Designing a minibinder against an acyl carrier protein

The target, acyl carrier protein from Verminephrobacter aporrectodeae: MTQSANYLAEVRTLIAKLTDNFVDSSTVMPETSLSALGVDSLTTVNLMVSLAETADVDLEDYFDEIETPATVGDLCRIAGLFADGKASSSCT

The starting binder, 71 residues long: RRLSRRTQRRNMRTIKHMVNKVLERRRRRRHHHHLSAEDEEIIARAEAALEILDAGDADDDELKEIAAILP

Predicted structure:
């Protein structure tokens, strides 16, 4: 699965936005830890909430399926999970 | 760095749920006699954090400290 590559650009943009462009998005790789970027746990929560808002899903529905992301790739995986869940919930 | 009040409330609710998950995982370790002193400290911090979050008056410094409990 290359889901991390599919969402990396979106996640990079969001990280730069939420860190007020403090983070240089060109240095962000899927294996890069969020702590190495200077992203604290509160900003990490902001990233997750923003990903869920973008996908128009309720983050609380996914708490059993996700853990706190440690790396950028974890955020990409969560973004893909939200996008997939949105398609499923709209099947009615 | 500026967050709307709605976003801050949603963040607080999200942090509360994640702290609950950390607490559940660490308490399950107790059942298996795998609990370290670090695990006991995390459980105590998570329990205190939930009380603060339930009160609904956590400031940014408290939220940052609580979020640091997350793995």

The site is a mostly helical stretch of the target from Asp40 to Thr68, mixing hydrophobic, polar and acidic side chains. All structures and binding effects here are computed estimates that only experiments could confirm. Each mutant carries swaps in the binder and is compared with the running best, initially the starting design.

Met18Ile changes the binder's first helix and Leu70Val its tail. The starting design has no reliable pose, so neither old residue has known partners. Does this mutant gain or lose predicted affinity? It loses affinity. It finds no reliable pose either, leaving no contacts to explain the result.

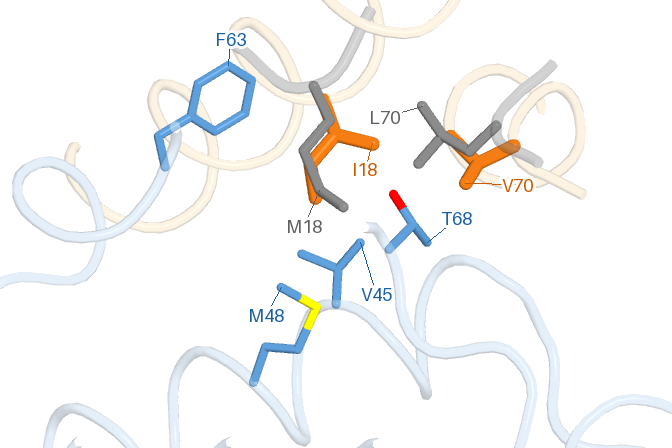
Met18Ile and Leu70Val near target Val45, Met48, Phe63 and Thr68, with old side chains gray, new ones orange and target residues blue. Dashes in these pictures mark polar contacts in a single prediction; the discussion ignores those that don't recur across predictions.

Leu3Phe lies in the opening loop and Lys21Arg in the first helix, again with no contacts to go on. Is this mutant predicted to bind worse than the running best? No, better, and both swaps stay. A credible pose appears, with Phe3 against target Leu42 and Asn46, and Arg21 hydrogen bonding to the backbone of target Phe63 and Ile66. Either the larger ring or arginine's spread of hydrogen bond donors could help anchor it.

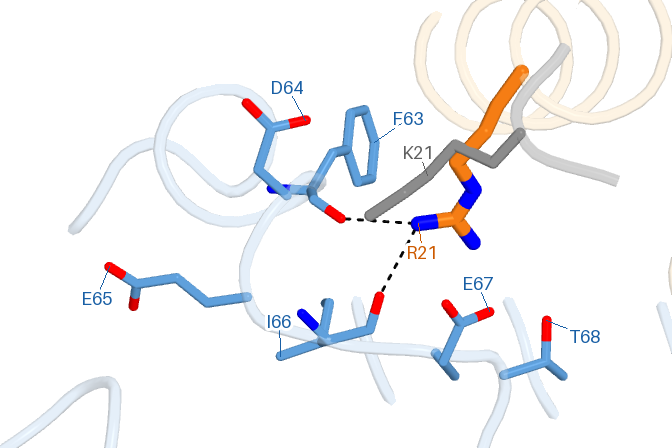
Lys21Arg beside target residues Phe63 through Thr68.

Ala67Glu replaces a third-helix alanine resting on target Ser41. Does it weaken or strengthen the modelled association? It weakens it. The glutamate touches target Asp40, Ser41 and Leu42 and hydrogen bonds to the Ser41 backbone, while binder Met18 trades target Met48 for Val45. Repulsion from Asp40, perhaps with crowding, probably outweighs the added contacts.

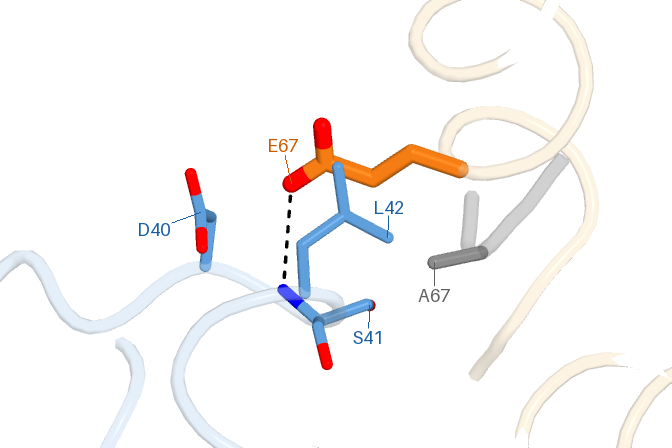
Ala67Glu with target Asp40, Ser41 and Leu42.

Arg10Val and Thr14Trp both alter the first helix. Arg10 lies on target Val49 and forms a salt bridge with Glu53, while Thr14 nestles among target Val45, Val49, Leu59 and Phe63. Is the prediction a gain, a loss or a wash? A large loss, with no dependable pose left. Valine cannot make the salt bridge and tryptophan may not fit the threonine's space, so either could be responsible.

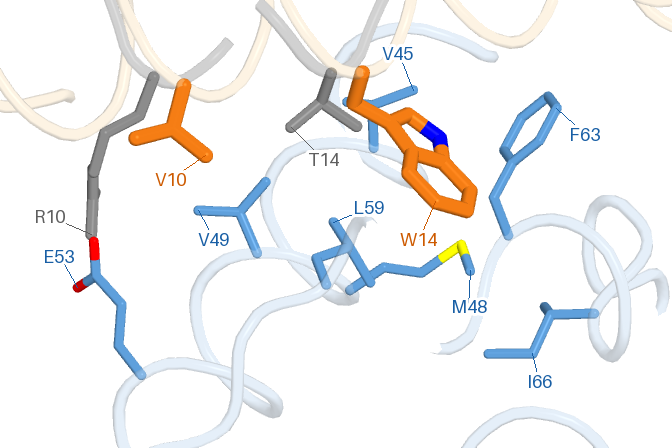
Arg10Val and Thr14Trp with target residues including Val45, Val49, Glu53, Leu59 and Phe63.

Thr7Arg and His17Phe, on the same helix, replace a threonine that grazes target Asn46 and a histidine lying on target Phe63. Should we expect binding to improve? Yes, improvement is expected, and the pair joins the running best. Arg7 hydrogen bonds to target Asn46 and Ser50, lies across Val49 and pairs with Glu53, while Phe17 keeps the Phe63 contact. Arginine's reach and charge seem suited to this acidic edge, though the more hydrophobic ring at 17 may contribute too.

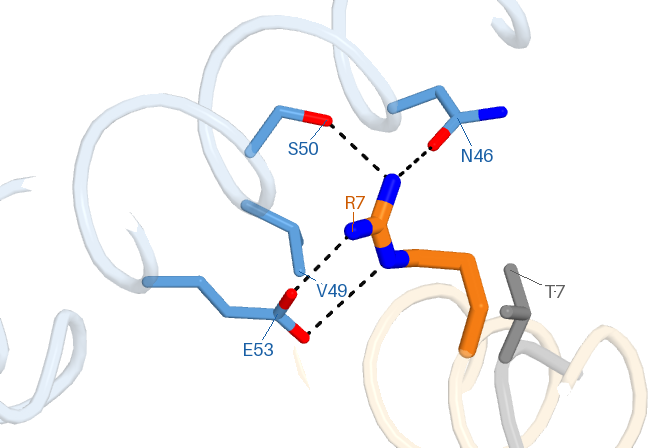
Thr7Arg with target Asn46, Val49, Ser50 and Glu53.

Arg7Tyr and Arg25Tyr change the arginine spanning target Asn46, Val49, Ser50 and Glu53, and another, farther along the helix, that pairs with target Glu67. Does predicted affinity rise or fall? It falls sharply, and the binder has no trustworthy pose. Tyrosine is uncharged, so losing salt bridges at both ends of the helix is a plausible cause.

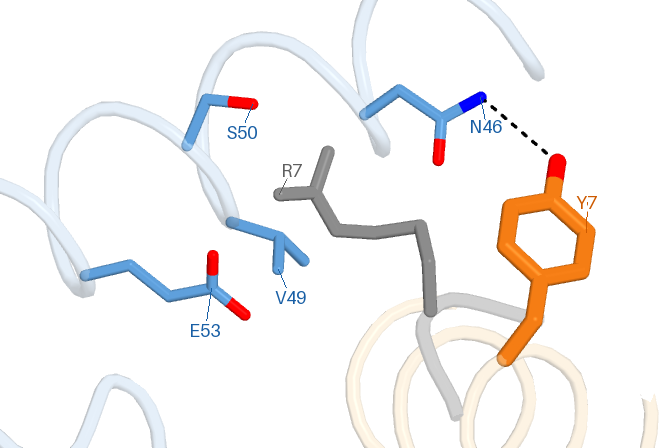
Arg7Tyr with target Asn46, Val49, Ser50 and Glu53.

Arg10Lys alters a residue touching target Val49 and paired with Glu53, and Asp60Tyr replaces a third-helix aspartate that only brushes target Leu42. Is this mutant a worse binder in the model? No, it is better, and both swaps carry forward. Lys10 keeps the Val49 contact and the salt bridge, while Tyr60 and binder Phe3 both settle against Leu42. A ring probably suits that leucine better than a carboxylate does, but the two swaps are not tested separately.

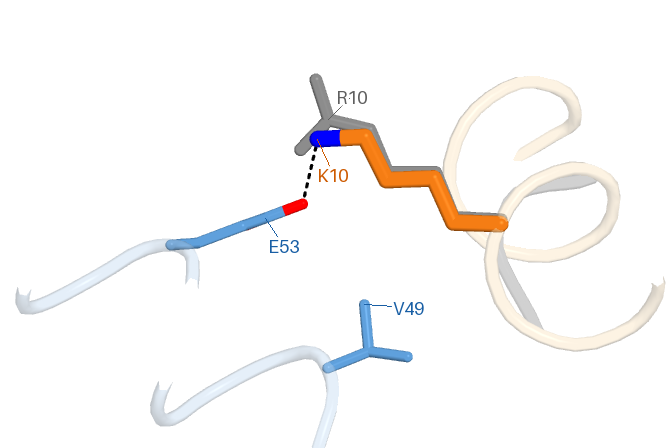
Arg10Lys with target Val49 and Glu53.

Asn11Ile changes a first-helix asparagine that sits against target Val45 and Asn46. Is the association predicted to weaken or strengthen? It strengthens, and this becomes the running best. Isoleucine has the same partners, though binder Phe3 lets go of target Asn46. The likely benefit is that a hydrophobic side chain now covers Val45 where a polar amide did before.

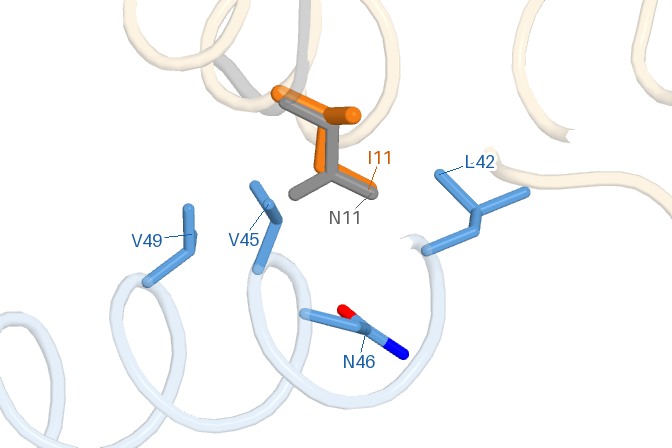
Asn11Ile with target Leu42, Val45, Asn46 and Val49.

Arg7Thr and Phe17His restore the starting residues where the binder meets target Asn46, Val49, Ser50 and Glu53, and target Phe63, respectively. Gain, loss or wash in computed binding? A loss. His17 still lies on Phe63, but Thr7 only skims Asn46. The missing hydrogen bonds and salt bridge are the most visible explanation, although a share for position 17 cannot be excluded.

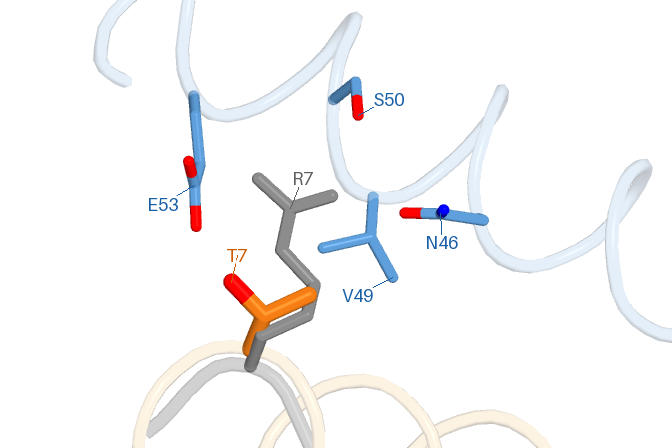
Arg7Thr with target Asn46, Val49, Ser50 and Glu53.

Ala67Leu and Ala68Leu enlarge neighbors in the third helix. Ala67 rests on target Ser41 and Leu42, and Ala68 hardly reaches Ser41. If we introduce both, should we expect improvement? No, expect a steep decline. Leu67 adds target Val45 and Leu68 has no lasting partner, while binder Met18 leaves target Met48 and Pro71 leaves target Thr68. Extra bulk may be pushing the binder out of its fit.

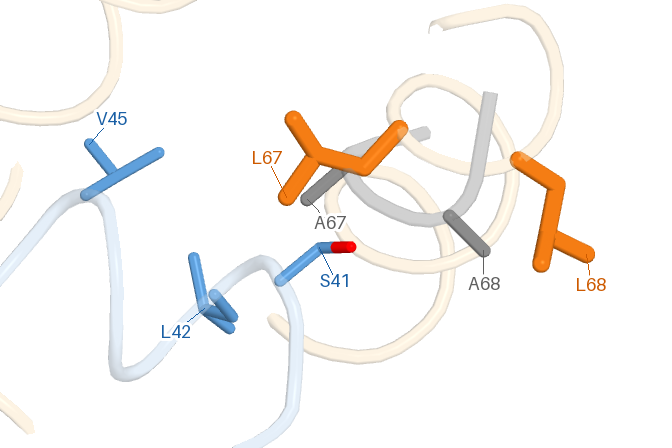
Ala67Leu and Ala68Leu with target Ser41, Leu42 and Val45.

Phe17Trp enlarges the ring lying on target Phe63. Does the mutant gain or lose affinity in the prediction? It loses a great deal. Tryptophan keeps Phe63 and reaches target Ile66, but binder Arg21 loses its hydrogen bond to the Phe63 backbone, Phe3 leaves target Leu42 and Ile11 leaves target Asn46. Although other contacts form, the bigger ring appears to unsettle the helix along its length.

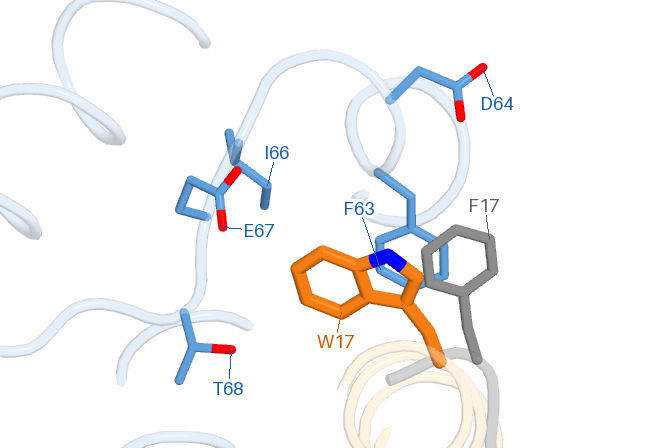
Phe17Trp with target Phe63, Asp64, Ile66, Glu67 and Thr68.

Ile11Tyr and Arg13Tyr replace the isoleucine on target Val45 and Asn46 and a first-helix arginine paired with target Glu60. Is predicted binding worse than for the running best? Yes, far worse, and no convincing pose remains. Tyrosine may be too large at 11, and at 13 it removes the charge facing Glu60. Either could account for the result.

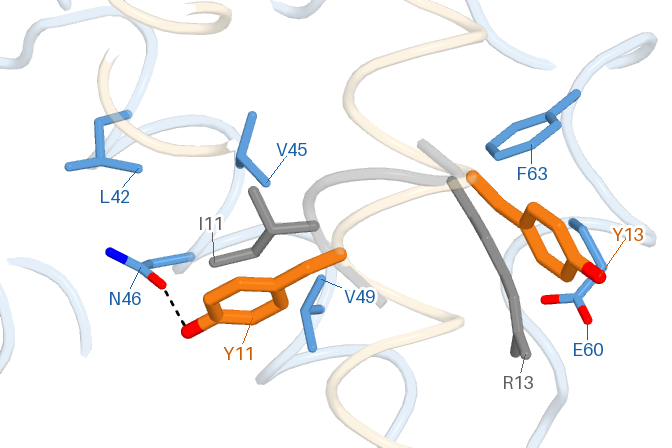
Ile11Tyr and Arg13Tyr with target Leu42, Val45, Asn46, Val49, Glu60 and Phe63.

Arg21Tyr and Leu70Tyr come next. Arg21 hydrogen bonds to the backbone of target Phe63 and Ile66 and pairs with Glu67, while Leu70 lightly touches target Ser41, Val45 and Thr68. Do the swaps weaken or strengthen the computed association? They weaken it greatly. Tyr21 hydrogen bonds to target Asp64 instead, Tyr70 only grazes Thr68, and binder Arg25 also loses its salt bridge to Glu67. Releasing this target loop probably costs more than the new bond returns, though Tyr70 may share the blame.

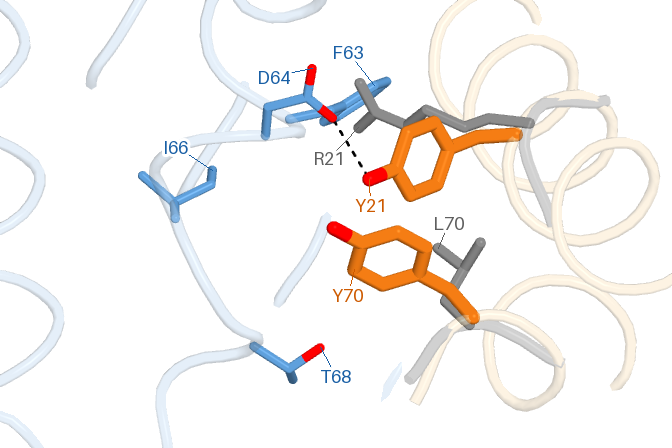
Arg21Tyr and Leu70Tyr with target Phe63, Asp64, Ile66 and Thr68, the old binder laid onto the new pose.

Met18Val shortens a side chain lying on target Met48 and Thr68, and Ala67Met lengthens the one on target Ser41 and Leu42. Is that a predicted gain, loss or wash? A heavy loss. Val18 merely brushes Thr68, and Met67 reaches target Val45 while binder Pro71 comes off Thr68. Valine seems too short to reach Met48, and methionine may crowd position 67, as leucine and glutamate appear to.

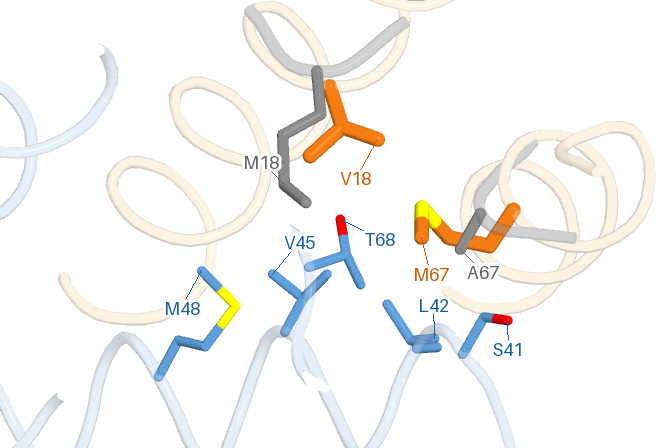
Met18Val and Ala67Met with target Ser41, Leu42, Val45, Met48 and Thr68.

Phe3Met and Met18His replace the ring on target Leu42 and the methionine on target Met48 and Thr68. Should we expect a better binder? No, expect a much poorer one. Met3 only skims target Asn46, and His18 makes glancing contact with target Met48, Phe63, Ile66 and Thr68. Both swaps give up close packing, and polar histidine may be a poor match for that largely hydrophobic patch.

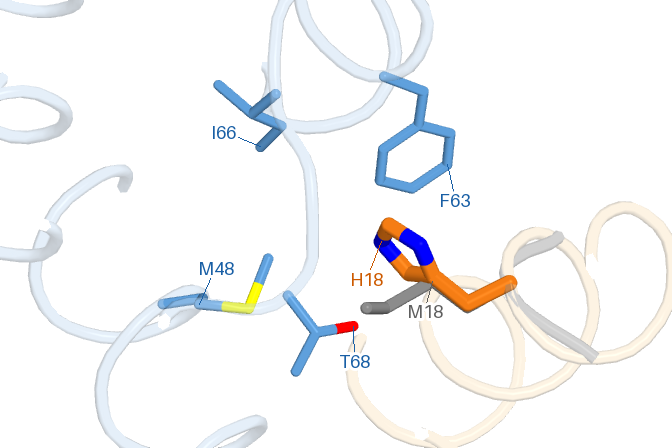
Met18His with target Met48, Phe63, Ile66 and Thr68.

Leu70Phe changes the tail leucine that lightly touches target Ser41, Val45 and Thr68. Is affinity predicted to be gained or lost? It is lost. Phe70 packs against Val45 and its backbone hydrogen bonds to Ser41, but binder Pro71 slips off Thr68. The ring may displace the tail, though the contacts alone do not clearly explain the decline.

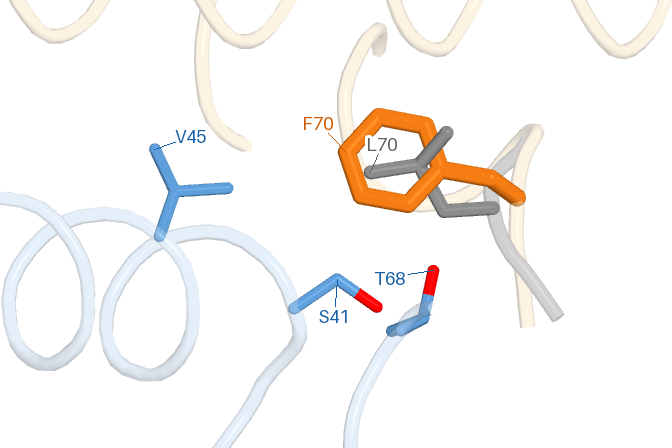
Leu70Phe with target Ser41, Val45 and Thr68.

Ile11Gly removes the side chain on target Val45 and Asn46, and Phe17Tyr adds a hydroxyl to the ring on target Phe63. Does this mutant bind worse in the model? Yes, much worse. Tyr17 keeps Phe63 and hydrogen bonds to target Asp64, but Gly11 scarcely meets target Val45 and Val49. Binder Phe3 loses target Leu42, and Arg7 loses Val49 and its bond to Asn46. Glycine probably leaves a gap and loosens the helix, although the tyrosine's effect is not isolated.

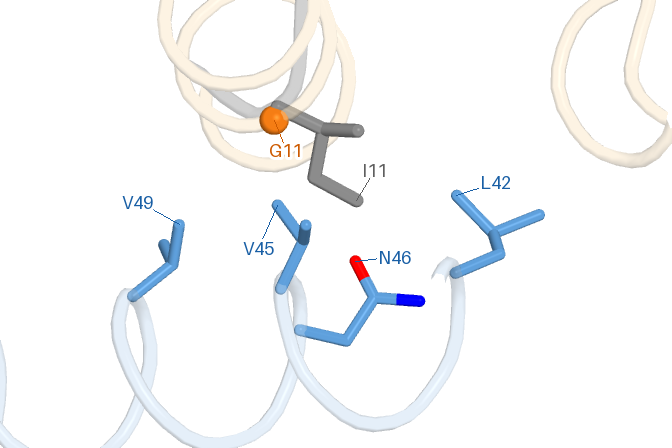
Ile11Gly with target Leu42, Val45, Asn46 and Val49.

The best design overall carries Leu3Phe, Thr7Arg, Arg10Lys, Asn11Ile, His17Phe, Lys21Arg and Asp60Tyr. It is predicted to bind far better than the start, with a confidently modelled interface.

Its sequence is: RRFSRRRQRKIMRTIKFMVNRVLERRRRRRHHHHLSAEDEEIIARAEAALEILDAGDADYDELKEIAAILP

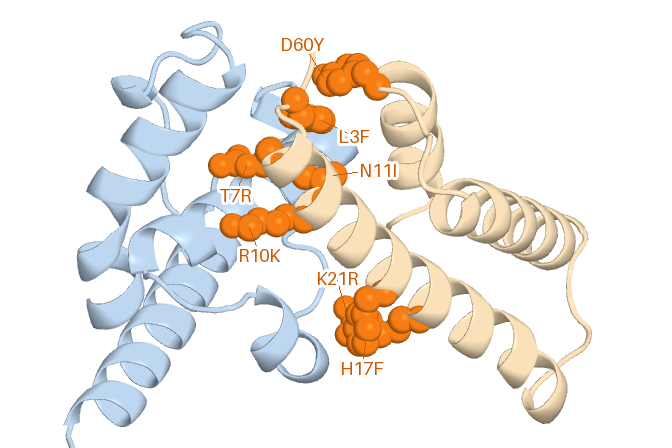
The final complex, target pale blue and binder pale orange, with side chains that differ from the start as orange spheres.

Against this target, the predictions favor a helix with a hydrophobic middle and positive charges around it. In the middle, binder Ile11 and Ile15 cover target Val45, the compact Thr14 fits among Val45, Leu59 and Phe63, Phe17 lies on Phe63, and the long Met18 reaches Met48 and Thr68. Around them, binder Arg7 and Lys10 pair with target Glu53, Arg13 with Glu60, and Arg21 and Arg25 with Glu67. Arginine also supplies hydrogen bonds, from 7 to target Asn46 and Ser50 and from 21 to the target backbone. Binder Phe3, Tyr60, Leu63 and the small Ala67 surround target Leu42, while Pro71 rests on target Thr68.

The predictions argue against an acid near target Asp40, tryptophan at binder position 17 and phenylalanine at 70. Less certainly, since the evidence comes from paired swaps, they disfavor trading the salt bridges for uncharged residues, adding bulk at 11, 14 or 67, emptying position 11 and replacing Met18. They favor side chains that fit without disturbing their neighbors, even over ones that make new contacts.